How does a small helical protein grip a site where greasy side chains lie among charged and polar ones? It has to cover nonpolar surface without leaving buried polar groups short of partners. The target here is adenosylcobinamide kinase/adenosylcobinamide-phosphate guanylyltransferase from Bacillota, and the binder has 63 residues. All structures, and the effect of every change, are computed rather than measured.

Target sequence: MIMITGGSFQNKTAYAMKATGLTESDIIDGAVCTAKDALEAKGIRNYHTLVKRIFMSGEDPLAFTEKLCKASAEAIIMDETGSGIVPIDKNDRLIREAVGRCGCIIAQNCHTVVRVCCGIPTIIKGAEK

Starting binder: GPSREELEERLIKVYYAILLNAPAGSKEWRAYMAELMRLMAELPGGPSEELKAKIEALMARVN

This is the structural model for those sequences.
């Protein structure tokens, strides 16, 4: 499993596709998917948004993420700072913490972790392909 | 009875649970929607405009 993290709009999904050989259809959108589809998917983009959706539903995103790491996923793509738009929601700090902790769980279960900063990928765990 | 804040928290949780777990028109969808409508009826002062819009969008997905 590979994790691609970094800022928004950094072509992280395209990088993940090249690194894994997954197609666009293999990668579902965490912003709109069901939890069941995420557990069956080979790739998930916008995972930080899925974390928020799980938290807002009253379920535990850390427990879900541990389950996900044992399921079908080959690539997880997420932003370092989740929704990030406006931190005025009373739950916003808790969601940001959950996103960070879920990122750590994913990274611990990945052979390769790549961070994209200013469009430049850097391998921060594992070896290049 | 429960406060407006408690009812709103329950409503928001049910809303996100529908989106996360219940395909439109499914048995789960109908069960969650019934719970949502019950909580809406109990809400002092009625739902906010934002909450109304979210619920209308959910109802439209069945059609």
């Amino acid at each position: 499993m590979i994790m691609i993290t970094g800022g928004s709009f950094q072509n992280k999904t395209a990088y993940a596709m090249k690194a894994t050989g997954l197609t666009e259809s293999d990668i579902i959108d965490g912003a709109v998917c069901t939890a069941k589809d995420a557990l069956e998917a080979k790739g998930i983009r916008n995972y930080h948004t899925l974390v928020k959706r799980i938290f807002m539903s009253g379920e535990d995103p850390l427990a879900f993420t541990e389950k996900l790491c044992k399921a079908s996923a080959e690539a997880i793509i997420m932003d370092e700072t989740g929704s990030g738009i406006v931190p005025i929601d009373k739950n916003d700090r808790l969601i940001r913490e959950a996103v960070g902790r879920c990122g750590c769980i994913i990274a611990q279960n990945c052979h390769t972790v790549v961070r994209v900063c200013c469009g430049i990928p850097t391998i921060i765990k594992g070896a290049e392909k | 009875g429960p406060s407006r804040e408690e009812l709103e928290e329950r409503l928001i949780k049910v809303y996100y649970a529908i989106l996360l777990n219940a395909p439109a028109g499914s048995k789960e969808w109908r069960a969650y929607m019934a719970e949502l409508m019950r909580l809406m009826a109990e809400l002092p002062g009625g739902p906010s405009e934002e909450l109304k819009a979210k619920i209308e969008a959910l109802m439209a997905r069945v059609n």

Each variant is made from the best design so far, called the reference, and compared with it. Changes are always in the binder.

What does Tyr16Gln do? Tyr16, in the binder's first helix, lies against the target's Arg53, Met56 and Ser57.

Prediction: The change is expected to be severely damaging, and no reliable bound arrangement emerges. Glutamine can form hydrogen bonds, but it probably cannot replace the broad ring that covers methionine and the hydrocarbon stem of arginine.

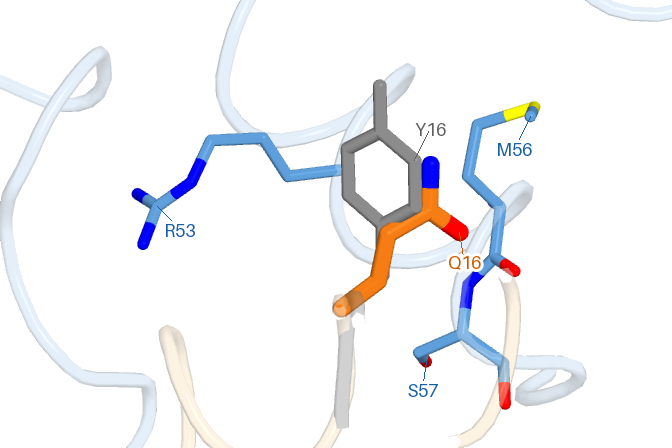
Tyr16Gln is overlaid on the reference pose by Arg53, Met56 and Ser57, with the old side chain gray, the new one orange and target residues blue. Each close-up shows one of several predicted models, with close polar atoms joined by dashes; the description keeps to bonds found in a majority of the models.

What follows from Tyr16Phe/Leu20Tyr? Alongside Tyr16 in the first helix, Leu20 contacts target Ala35 and Ile54 and makes a backbone-to-backbone hydrogen bond with Ala35.

Prediction: The pair is predicted to impair binding greatly, leaving the placement uncertain. Position 16 loses a hydroxyl while position 20 gains a bulky ring, and either could be responsible.

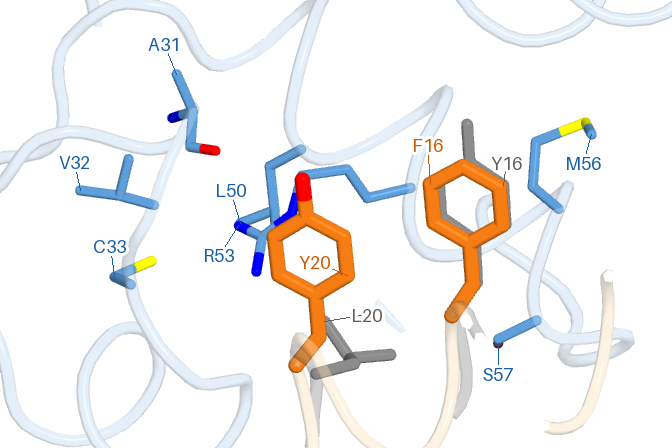
Tyr16Phe/Leu20Tyr is overlaid on the reference pose near target Cys33, Leu50, Arg53 and Met56.

How does Ala17Gly/Leu20Lys fare? Ala17, also in the first helix, just grazes target Ser57, while Leu20 rests on Ala35 and Ile54.

Prediction: A strongly deleterious effect is predicted, with no dependable pose. Lysine may bring a charge into nonpolar packing, and glycine may loosen the helix.

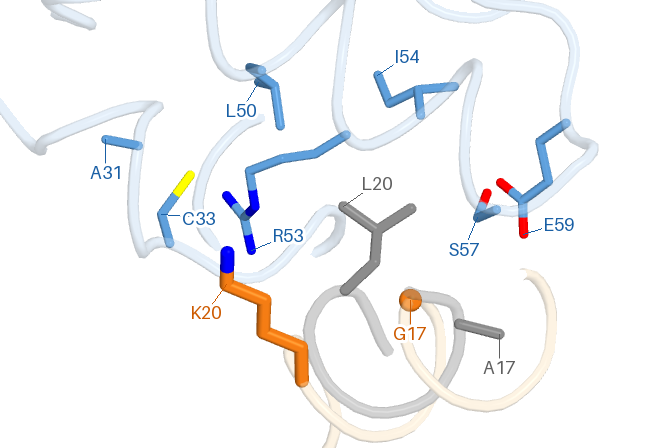
Ala17Gly/Leu20Lys is overlaid on the reference pose near target Leu50, Ile54 and Ser57.

What about Glu9Asp/Ala17Ser? First-helix Glu9 has no lasting target contact, and Ala17 only brushes Ser57.

Prediction: This variant is predicted to be very damaging, and its position on the target is unresolved. The old contacts do not explain this, although both new residues favor helices less than those they replace.

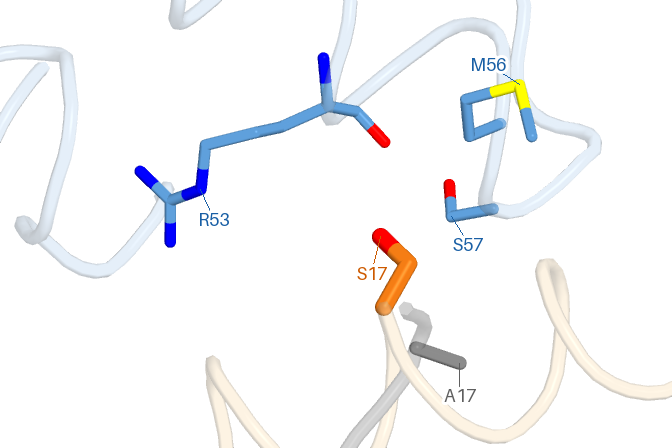
Ala17Ser is overlaid on the reference pose beside target Arg53, Met56 and Ser57.

What is the effect of Glu9Asn/Lys13Arg/Lys27Arg/Pro44Lys? Lys13, in the first helix, meets target Ser57 and Gly58. Glu9 and the second helix's Lys27 and Pro44 make no steady contact.

Prediction: The set is predicted to impair binding, though less drastically than the preceding variants. No trustworthy pose is found, and the four changes cannot be judged separately.

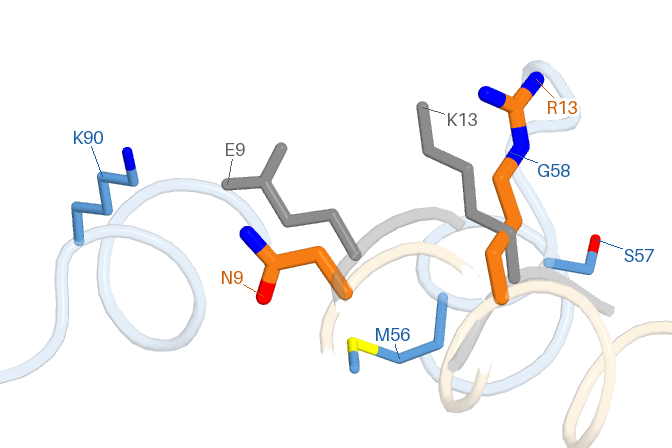
Lys13Arg and Glu9Asn appear with target Met56, Ser57, Gly58 and Lys90.

What happens with Ile12Lys/Leu20Lys? Ile12, in the first helix, lightly touches target Met56, and Leu20 sits against Ala35 and Ile54.

Prediction: Heavy damage is predicted, and the binder finds no convincing placement. Two hydrophobic side chains become cations near target Lys52 and Arg53, so both lost packing and repulsion are plausible.

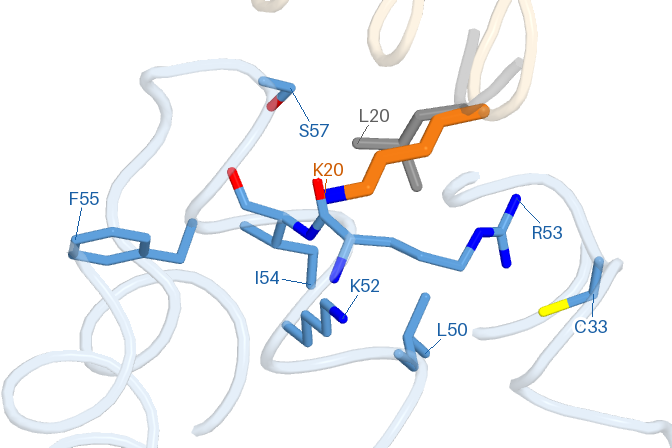
Leu20Lys is overlaid on the reference pose near target Leu50, Lys52, Arg53 and Ile54.

How does Ala22Tyr compare? Ala22 lies in the loop between the binder's helices and has no steady target contact.

Prediction: The change is predicted to be neutral, so the starting design remains the reference. Tyr22 grazes target Thr34 and binder Pro23 settles against it, but binder Asn21 loses its hydrogen bond to target Glu59. Gain and loss may roughly cancel.

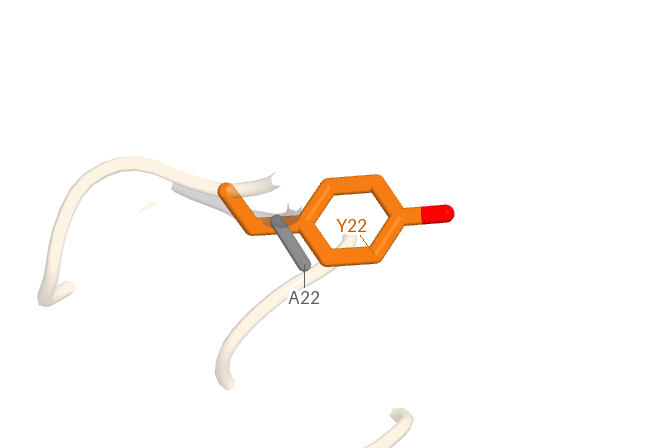
Ala22Tyr is shown with no target residue close enough to draw.

What does Glu5Ile/Leu20Gln do? Glu5, early in the first helix, makes no regular contact, whereas Leu20 engages target Ala35 and Ile54.

Prediction: The variant is predicted to be highly deleterious and has no reliable pose. A polar amide probably suits Leu20's nonpolar neighbors poorly, though Glu5Ile may contribute.

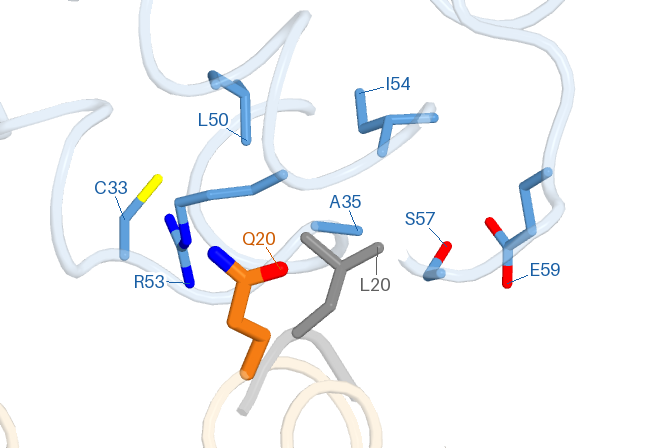
Leu20Gln is overlaid on the reference pose near target Ala35, Leu50 and Ile54.

What comes of Glu9Asp/Tyr16Asn/Leu19Gln/Leu20Ile? Leu19, near the end of the first helix, hydrogen-bonds through its backbone to target Arg53. Tyr16 and Leu20 pack against the target, and Glu9 does not.

Prediction: These changes are predicted to impair binding severely, leaving no settled arrangement. Losing the ring at 16 could suffice, as Tyr16Gln suggests, but the other changes cloud the cause.

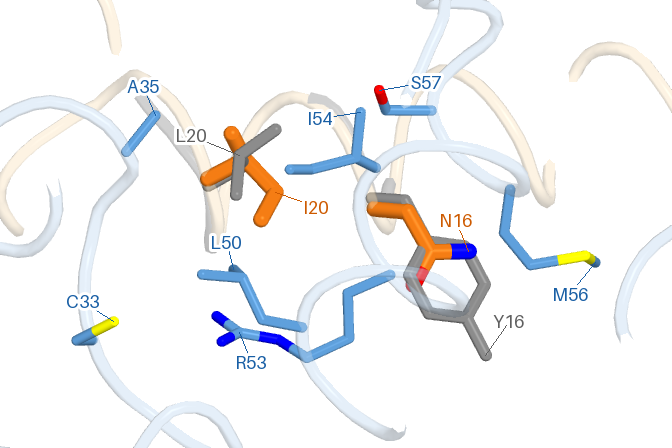
Leu20Ile and Tyr16Asn appear with target Ala35, Arg53, Ile54 and Met56.

How does Glu5Trp/Tyr16Phe/Leu19Phe/Asn21Gly fare? Glu5 has no steady partner, Tyr16 covers target Arg53, Met56 and Ser57, Leu19 bonds to Arg53, and Asn21 bonds to Glu59.

Prediction: The combination is predicted to be very damaging, with the pose left in doubt. Both variants containing Phe16 fare badly, which hints at a role for the tyrosine hydroxyl, but neither isolates it.

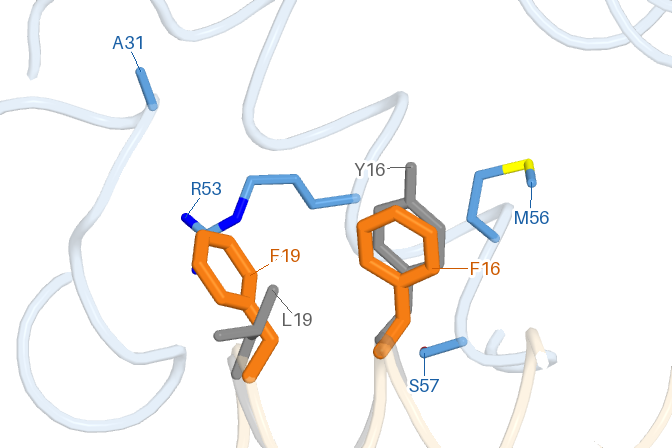
Tyr16Phe and Leu19Phe are overlaid on the reference pose near target Ala31, Arg53, Met56 and Ser57.

What is the effect of Leu19Pro? Leu19's contribution is its backbone hydrogen bond to target Arg53.

Prediction: The change is predicted to be advantageous, and this variant becomes the reference. Pro19 lightly touches target Val32, Cys33, Thr34 and Arg53, and binder Leu20 now also packs against Arg53, although the Asn21 bond to Glu59 disappears. Proline often disrupts helices, but near this helix's end its rigid ring may shape the backbone to seat Leu20 better.

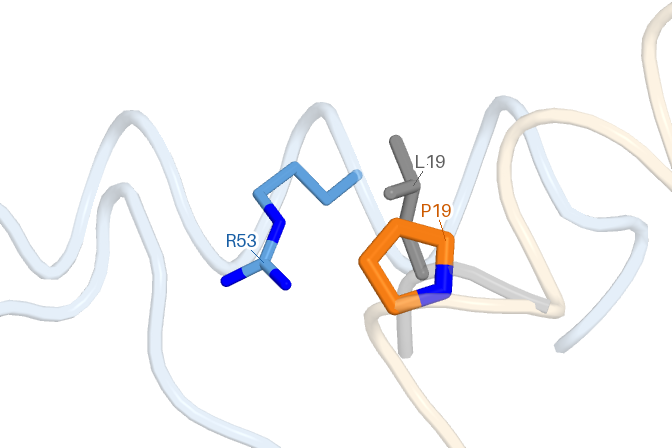
Leu19Pro appears beside target Arg53.

What does Ala22Tyr/Pro44Lys do in this background? Loop residue Ala22 now brushes target Thr34, while Pro44 still has no steady contact.

Prediction: The pair is predicted to improve binding, and both changes are carried forward. The contacts do not explain the gain: Tyr22 only grazes Thr34, Lys44 finds no partner, and binder Lys13 loses touch with target Gly58. Ala22Tyr was neutral earlier, but that was without Pro19, so Lys44 cannot simply take the credit.

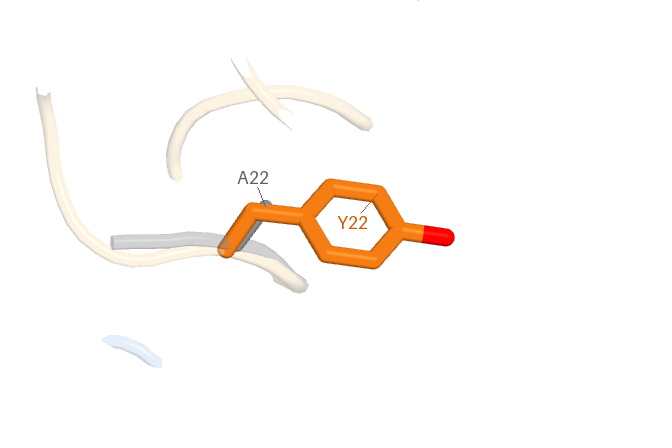
Ala22Tyr is shown without target residues, none being near enough to draw.

What follows from Lys13Arg/Trp29Tyr/Tyr32Phe/Leu43Ala? Lys13 rests on target Ser57, and the other three, all in the second helix, make no lasting target contact.

Prediction: A beneficial effect is predicted, and all four changes enter the reference. Arg13 reaches both Ser57 and Gly58, and binder Pro23 packs against target Thr34. Meanwhile Pro19 loses a backbone hydrogen bond to Arg53, and Leu20 no longer packs on Ala35. Arginine's broad tip may cover this surface better, but Arg13 also appeared in an unfavorable variant, and the second-helix changes could act through the fold.

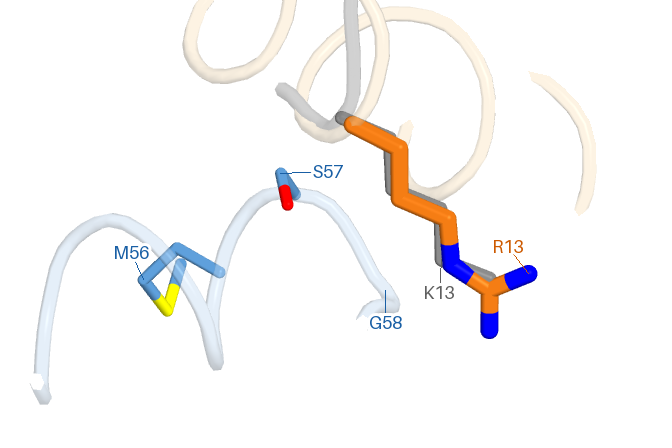
Lys13Arg appears with target Met56, Ser57 and Gly58.

What about Arg13Asn/Tyr16Ser/Leu20Ile/Asn21Phe? Arg13 meets target Ser57 and Gly58, and Tyr16 covers Arg53, Met56 and Ser57. Leu20 contacts Arg53 and Ile54, while Asn21 skims Thr34.

Prediction: The set is predicted to be strongly deleterious, and no credible pose remains. Shortening residues 13 and 16 probably removes much of the contact surface, though no single change can be blamed.

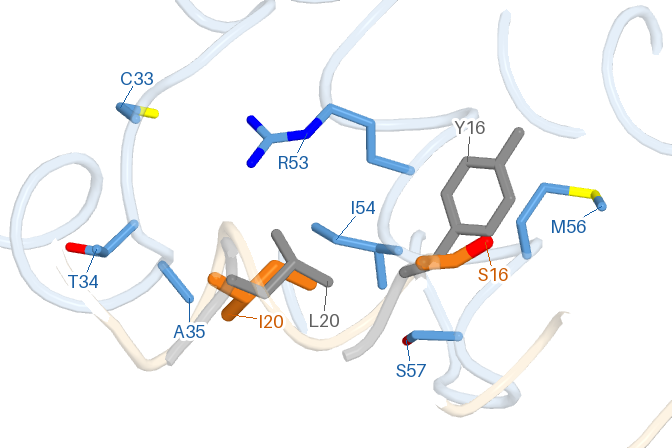
Leu20Ile and Tyr16Ser are overlaid on the reference pose near target Ala35, Arg53, Ile54 and Met56.

What does Leu20Ile do alone? Leu20 packs against target Arg53 and Ile54, and its backbone bonds to that of Ala35.

Prediction: The change is predicted to impair binding sharply. Ile20 keeps the same partners and the same hydrogen bond, so the contacts offer no explanation. Isoleucine is equally large and hydrophobic but branches nearer the backbone, which suggests that exact shape matters here.

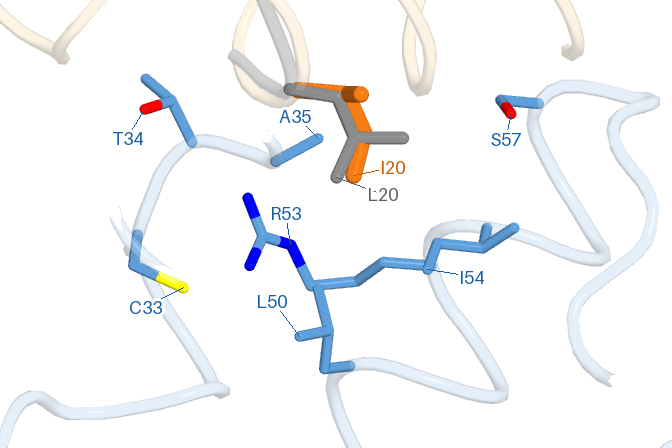
Leu20Ile appears among target Cys33, Ala35, Leu50, Arg53 and Ile54.

How does Pro19Lys/Leu20Phe fare? Pro19 brushes target Val32, Cys33, Thr34 and Arg53, and Leu20 lies against Arg53 and Ile54.

Prediction: Severe damage is predicted, with no reliable bound arrangement. The variant gives up a favorable proline and puts a ring where even isoleucine seems to fit poorly, and either could matter.

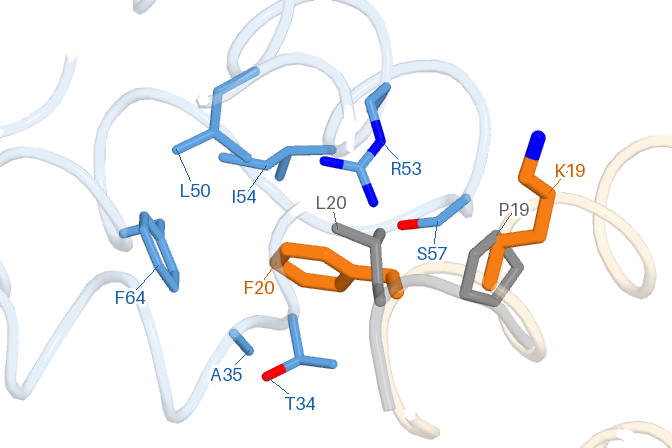
Pro19Lys/Leu20Phe appears with target Thr34, Ala35, Leu50, Arg53 and Ile54.

The best design overall carries Lys13Arg/Leu19Pro/Ala22Tyr/Trp29Tyr/Tyr32Phe/Leu43Ala/Pro44Lys. It is predicted to bind far better than the starting design, and its interface is modelled with confidence.

Final binder: GPSREELEERLIRVYYAIPLNYPAGSKEYRAFMAELMRLMAEAKGGPSEELKAKIEALMARVN

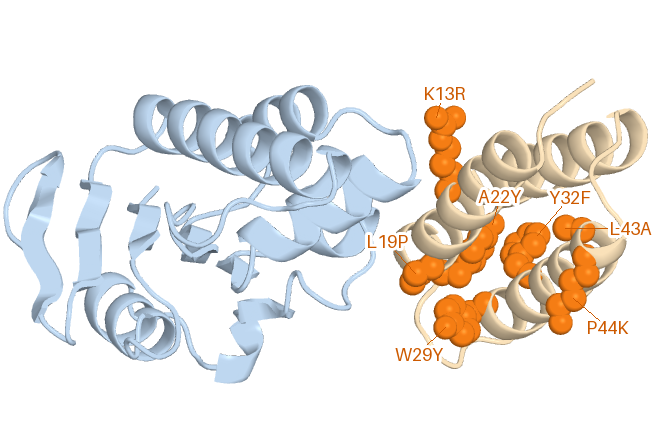
The whole final complex shows the target in pale blue, the binder in pale orange and the side chains that differ from the start as orange spheres.

For this target, the predictions favor an interface built on binder positions 16 and 20. Position 16 wants tyrosine, whose ring spreads over target Arg53, Met56 and Ser57. Position 20 wants leucine, packed against target Arg53 and Ile54 with its backbone bonded to Ala35. Proline at 19 is the one change predicted to help on its own. At the edges, a long side chain such as Arg13 lies over target Ser57 and Gly58 and Pro23 meets Thr34, though neither contribution is isolated. The hydrogen bond to target Glu59 appears dispensable.

The predictions argue against smaller polar residues at 16 and against isoleucine at 20. Charged, polar or aromatic residues at 20, phenylalanine at 16, and glycine or serine at 17 also look best avoided, although these appear only alongside other changes.